# Side-chain changes in a nanobody against a TIGR03792 family protein

A tryptophan on a helix, among aromatic and aliphatic neighbors, marked the site examined on this TIGR03792 family protein from Cyanobacteriota. The site also took in several strands and a helical stretch rich in charged residues.

Target sequence: MVIEWLTFEMAPEHRERFIQADTEIWTAALSQYSGFVSKEIWIDPARENQVTAVIRWSTREAWKSIPGDALEPVAQRFNQALEFDYEMVESREFQVRRFPTTT

Starting nanobody (VHH): QVQLVESGGGLVQAGGSLRLSCAASGFIPYIFVDGWYRQAPGKQRELVAAITVNGDTEYGDSVKGRFTISRGNAKNTVYLQMNSLSVEDTAVYYCARIVKSPDDYSNPGSWNYWGQGTQVTVSS

Folding the sequences together gives this model.
């Protein structure tokens, strides 16, 4: 299992609209791929201008096999739905090494 | 809709330096990597340098220690500082951008946007 971890910045008053559009457009598009497991939106309470998307993919291969040409139109529709600027400021990838132990 | 334009190419003497610039028009907030490629006559297009949104860099083996990739303050501009140039660096230099986290920077097919190229000629 692989984690895609993306942080975005925008004016704080736009944050809720960003999250709504992300669910309606990005999550809807990505959920159609068999490698998509789940997506969460995280808010850092100390950073009102940031939104973090955390996407779980079943394998790195399933995630990386999605063509960039398939993602580009989704990005354009998302940007057109927003009437404000935002910026991706961080992109991380994690591999799940250990799941919680059961007793 | 996104256009990449290279500048700063030209003729330079061996041992000299050049700074290439890449300006992007159009807004794409999902750009994961900026890069520079080059293609010499009769050769395949090869990776020169790449820089991620986090600022992590990768260089082709033949340019390590001599070339430096960086971003401008406006983040719409990418630079390639080329030092200690030799005749083997003579090529057309292309800037490129990718909208997804790449698996292999050295695969040209992974890149979504390409500039038209700028000629760099190193004279002996």

All structures, and every gain, loss or tie in binding, were computed rather than measured. Residues are numbered sequentially along each chain, not by an antibody scheme. Every change was made in the nanobody, and each variant was built on and compared with the best design so far.

## Tyr30Leu/Lys100Tyr

Predicted affinity fell sharply with Tyr30Leu in CDR1 and Lys100Tyr in CDR3. Tyr30 had rested against target Phe8, Trp26 and Tyr86, hydrogen-bonding to the tryptophan, while Lys100 had bonded to the backbone of target Lys64 and Ile66. The variant could not be placed reliably, and neither change could be blamed alone.

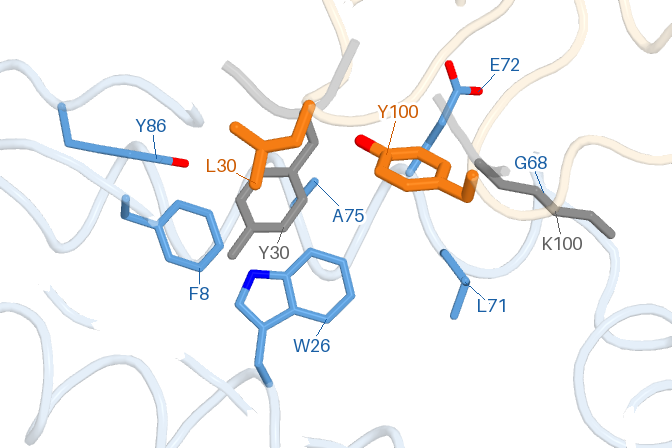
Tyr30Leu/Lys100Tyr, with old side chains in gray, new ones in orange, and target residues including Phe8, Trp26 and Leu71 in blue. Only one of the repeated predictions is pictured each time, with dashes for its possible hydrogen bonds; the text follows the consensus of the predictions, so the two can differ.

## Pro29Val/Asn54Lys

Pro29Val in CDR1 with Asn54Lys in CDR2 scored far below the starting design. Pro29 had touched target Asn79 and Tyr86, and Asn54 had hydrogen-bonded to the backbone of target Ser91. A long lysine may not reproduce a short amide's bond, but no dependable model showed which change mattered.

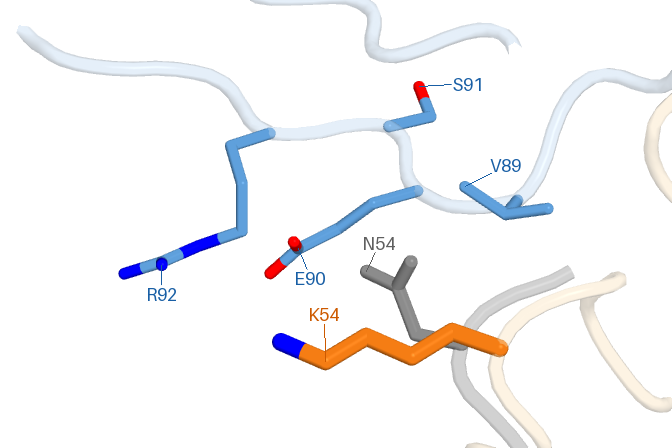
Asn54Lys laid onto the earlier design's pose, beside target Val89, Glu90, Ser91 and Arg92.

## Pro29Ile/Asp103Tyr

Pairing Pro29Ile with Asp103Tyr in CDR3 greatly reduced predicted binding. A branched side chain replaced the proline beside target Tyr86, and the carboxylate that had formed a salt bridge with target Arg60 disappeared. Where the new side chains would sit remained uncertain.

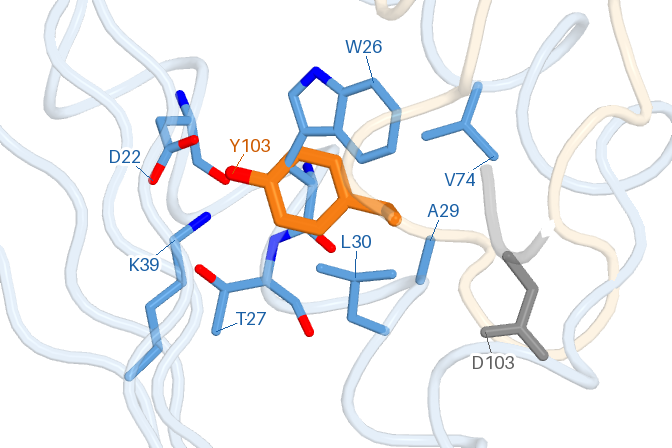
Asp103Tyr laid onto the earlier design's pose, with target residues including Asp22, Trp26 and Leu30.

## Pro102Ile

The single CDR3 change Pro102Ile came out far behind in the prediction. Pro102 had only grazed target Arg60 and Lys64, and the variant had no trustworthy bound arrangement, so the contacts did not explain the drop.

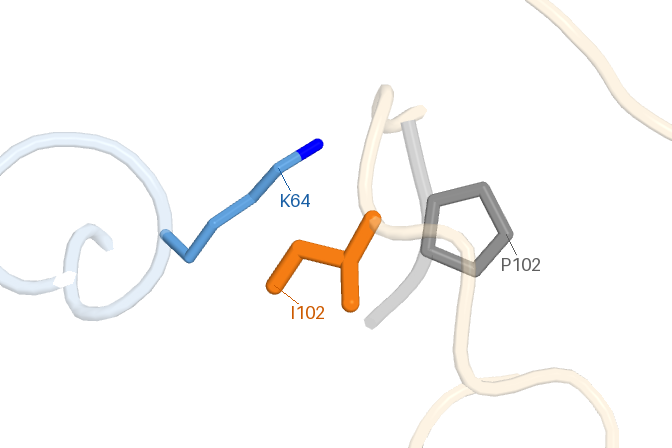
Pro102Ile superimposed on the earlier design's pose, near target Lys64.

## Ser101Asn/Pro102Ser

Predicted affinity fell with Ser101Asn/Pro102Ser in CDR3. Ser101 had hydrogen-bonded to target Lys64 through both its backbone and its hydroxyl. Lengthening that side chain while removing the rigid proline next door may have disturbed those bonds, though the new complex was too uncertain to tell.

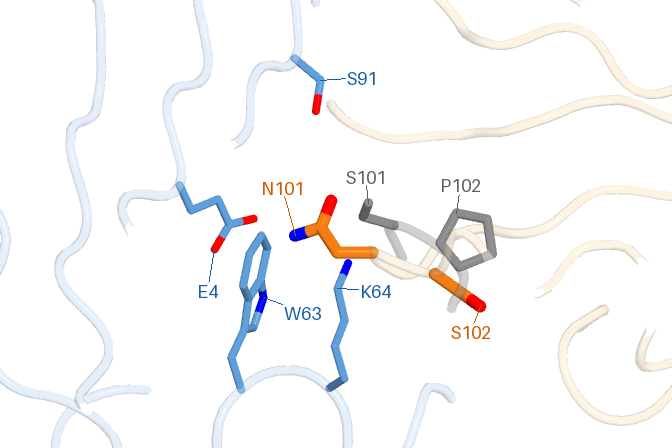
Ser101Asn/Pro102Ser laid onto the earlier design's pose, with target Glu4, Trp63, Lys64 and Ser91.

## Tyr30Asn

On its own, Tyr30Asn scored far below the starting design. The aromatic ring that had met target Phe8, Trp26 and Tyr86 gave way to a small polar amide. No reliable complex emerged, but asparagine was probably a poor partner for such a hydrophobic patch.

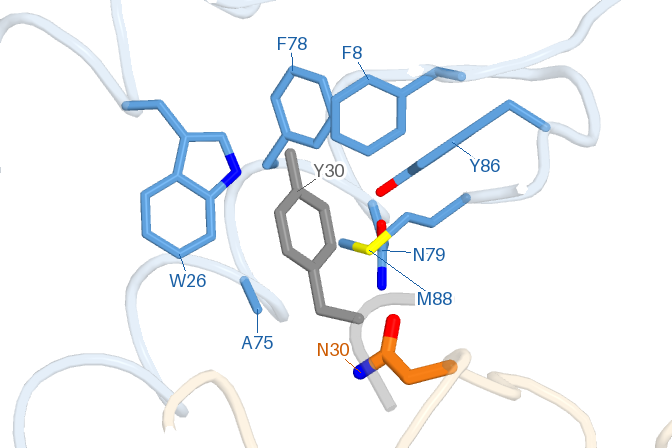
Tyr30Asn superimposed on the earlier design's pose, among target Phe8, Trp26, Phe78 and Tyr86.

## Asp103Tyr

Asp103Tyr alone greatly reduced predicted binding, so it needed no accompanying change at position 29 to do harm. The variant's placement was unresolved, but a bulky neutral ring could not keep the salt bridge to target Arg60, a plausible cause.

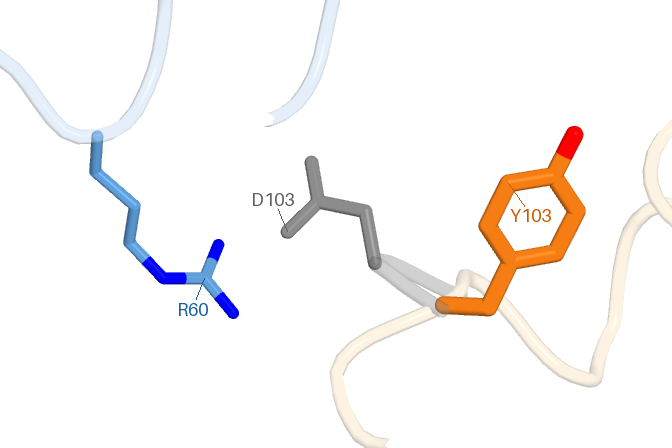
Asp103Tyr laid onto the earlier design's pose, beside target Arg60.

## Val53Ser

With Val53Ser in CDR2, predicted affinity fell steeply. Val53 had lain along the target strand from Met88 to Ser91. Serine, smaller and polar, presumably covered that surface less well, although its contacts could not be modelled with confidence.

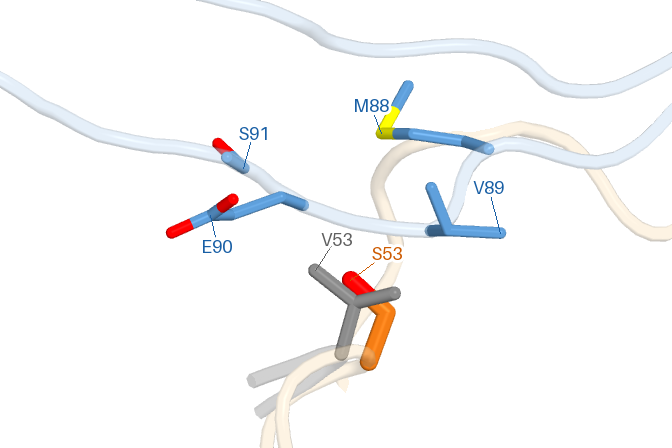
Val53Ser superimposed on the earlier design's pose, along target Met88 to Ser91.

## Pro29Ser/Asp34Ser

The CDR1 pair Pro29Ser/Asp34Ser improved predicted binding. Ser29 kept proline's contact with target Tyr86 and added hydrogen bonds to target Asn79 and Tyr86, which proline's ring could not make. Position 34 had no lasting target contact before or after, though losing its charge may have mattered indirectly. Both changes were carried forward.

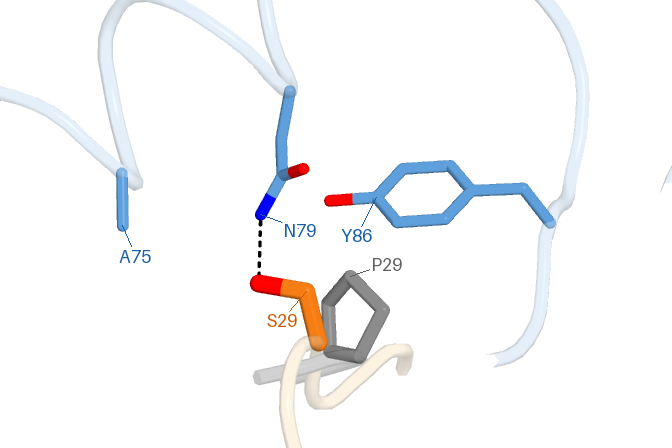
Pro29Ser with target Ala75, Asn79 and Tyr86.

## Pro102Ile

Made on this new background, Pro102Ile came out ahead in the prediction and was kept. Isoleucine, like proline, only brushed target Lys64. Elsewhere, nanobody Val99 settled against target Gly68 and Glu72, nanobody Ser29 lost its bond to target Asn79 and gained one to the Tyr86 backbone, and nanobody Tyr30 lost its bond to target Trp26. The same change had fared badly earlier, so its effect seemed indirect and dependent on the surrounding sequence.

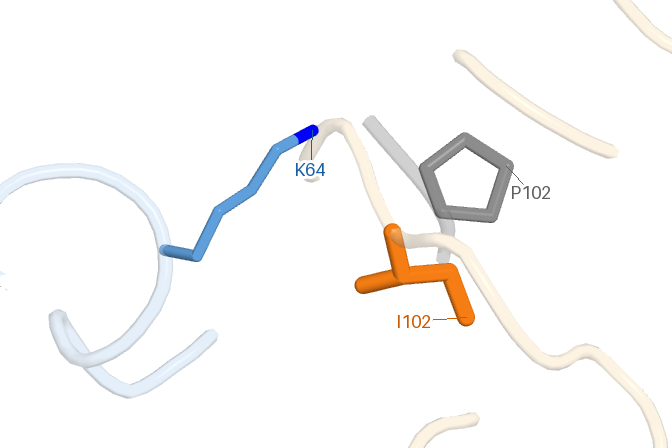
Pro102Ile near target Lys64.

## Lys100Trp/Ser101Asn

Lys100Trp/Ser101Asn scored below the best design so far. Trp100 spread across target Trp26, Gly68, Leu71, Glu72 and Ala75, bonding to the Gly68 backbone, and Asn101 added a hydrogen bond to target Glu4. However, lysine's bonds to the backbone of target Lys64 and Ile66 vanished, as did packing by nanobody Val99 and Tyr113. Those losses may have outweighed the larger ring's reach.

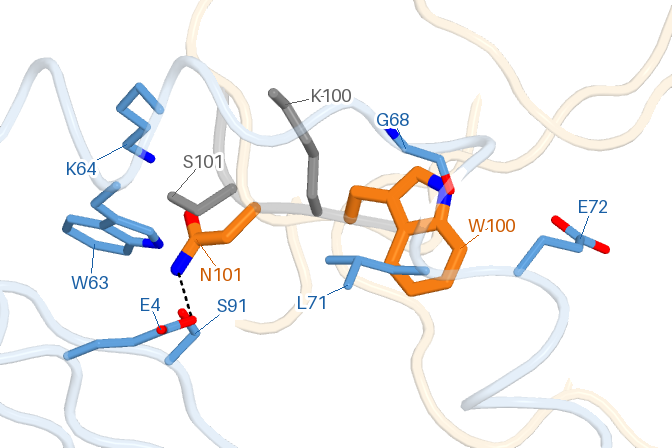
Lys100Trp/Ser101Asn with target residues including Glu4, Lys64, Gly68 and Leu71.

## Ser29Gly/Ile98Thr

Predicted affinity rose with Ser29Gly/Ile98Thr, and both changes were retained. Gly29 gave up serine's hydrogen bond and packing with target Tyr86, while CDR3 position 98 had no persistent target contact in either form. Nanobody Val99 reached target Leu71 and nanobody Asp103 gained a salt bridge to target Lys64, though some CDR3 packing on target Trp63 and Gly68 was lost. The loops may have settled more favorably, through either change or both.

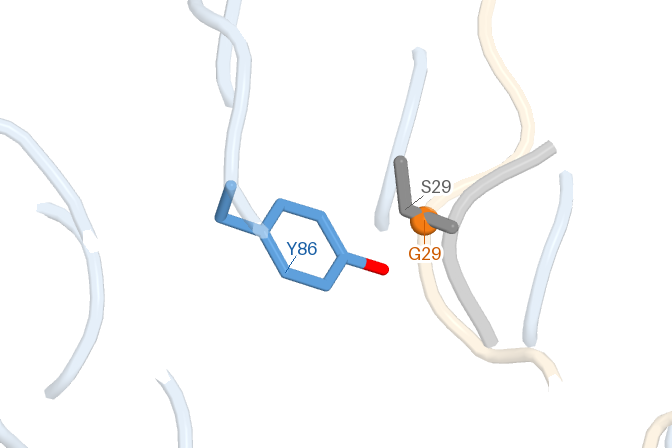
Ser29Gly beside target Tyr86.

## Tyr30Leu

Tyr30Leu left predicted binding essentially unchanged and was not adopted. Leucine still met target Phe8, Trp26 and Met88, but lacked tyrosine's contact with target Phe78 and its backbone bond to target Tyr86. Set beside Tyr30Asn, albeit on a different background, this suggested that hydrophobic character mattered more than the hydroxyl.

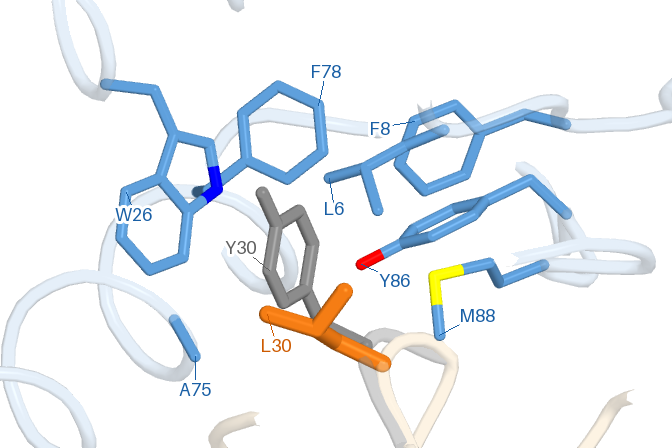
Tyr30Leu among target residues including Phe8, Trp26, Phe78 and Met88.

## Ile31Leu/Phe32Gly

The CDR1 variant Ile31Leu/Phe32Gly came out far behind in the prediction. Position 31 only skimmed target Met88 either way, but glycine left nothing to replace Phe32 against target Leu6, Met88 and Ser91. Nanobody Phe27 and Tyr30 also lost packing. The missing ring was the likelier cause, though its removal was not tested alone.

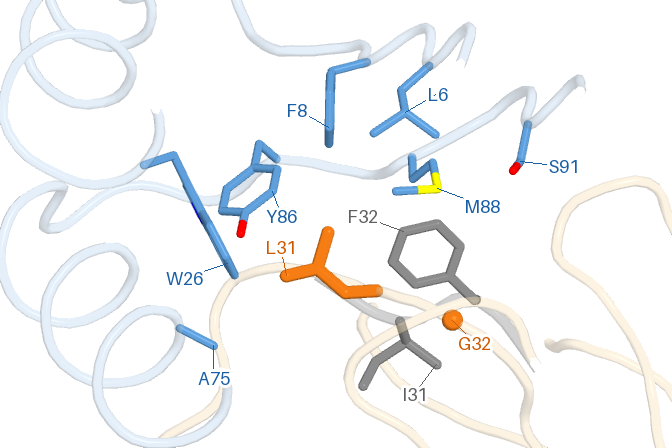
Ile31Leu/Phe32Gly with target residues including Leu6, Phe8, Met88 and Ser91.

## Asn54Ser/Tyr113Phe

Predicted binding was reduced by Asn54Ser/Tyr113Phe. The shorter Ser54 no longer bonded to the backbone of target Ser91. In CDR3, Phe113 still leaned on target Glu72 but, lacking a hydroxyl, lost the hydrogen bonds to target Glu72 and Gln76. Either polar loss could have contributed.

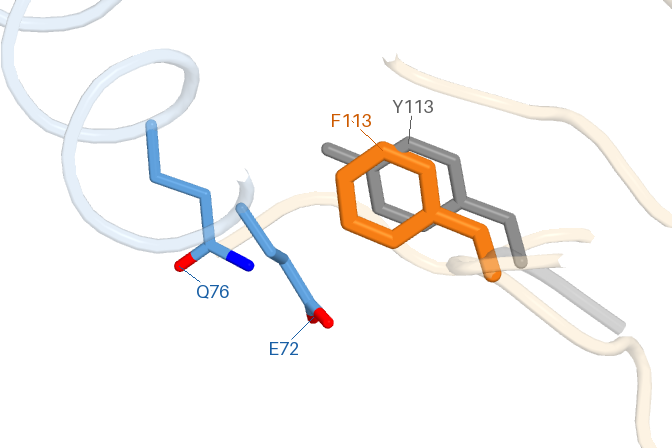
Tyr113Phe beside target Glu72 and Gln76.

## Gly29Phe

Gly29Phe scored far below the best design so far. The ring made only glancing contact with target Asn79 and Tyr86, as glycine had, while nanobody Phe27 lost its packing against target Asp85 and Tyr86. Bulk here probably displaced the neighboring part of CDR1.

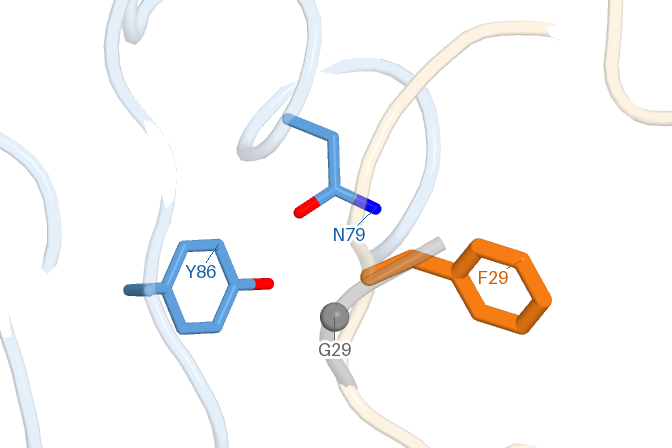
Gly29Phe beside target Asn79 and Tyr86.

## Phe27Lys/Phe32Val

With Phe27Lys/Phe32Val in CDR1, predicted affinity fell. Lys27 hydrogen-bonded to target Asn79 and the Leu82 backbone but abandoned phenylalanine's packing against target Asp85 and Tyr86. Val32 reached target Met88 but no longer Leu6 or Ser91. The new polar bonds apparently did not repay the lost aromatic surface.

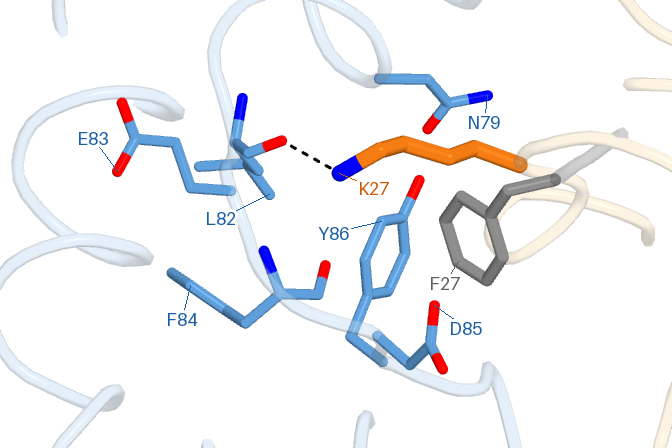
Phe27Lys with target residues including Asn79, Leu82, Asp85 and Tyr86.

## The resulting design and what the target favors

The best design overall carried Pro29Gly/Asp34Ser/Ile98Thr/Pro102Ile. Its predicted binding was far better than that of the start, and its interface was modelled with confidence.

Final sequence: QVQLVESGGGLVQAGGSLRLSCAASGFIGYIFVSGWYRQAPGKQRELVAAITVNGDTEYGDSVKGRFTISRGNAKNTVYLQMNSLSVEDTAVYYCARTVKSIDDYSNPGSWNYWGQGTQVTVSS

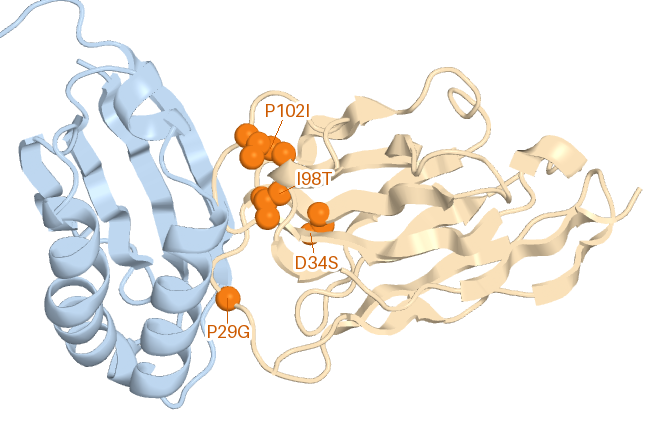
The whole final complex, with the target in pale blue, the nanobody in pale orange and side chains that differ from the start as orange spheres.

The predictions favor a binder that covers the target's hydrophobic surface with CDR1 and CDR2. That means tyrosine or leucine at position 30 against target Phe8 and Trp26, phenylalanine at 32 over target Leu6 and Met88, phenylalanine at 27 beside target Tyr86, and valine at 53 along the strand.

Around this core they favor well-placed polar groups. The clearest case is nanobody Asp103, paired with target Arg60 and Lys64. Nanobody Asn54 and Lys100 bond to the target's backbone, Ser101 to target Lys64, and Tyr113 to target Glu72 and Gln76, although these positions were changed only in pairs.

The predictions also prefer a small residue, glycine or serine, at position 29, while the value of isoleucine at 102 depends on the background. They argue against bulk at 29, small polar residues at 30 or 53, shrinking the ring at 32, and removing the negative charge at 103.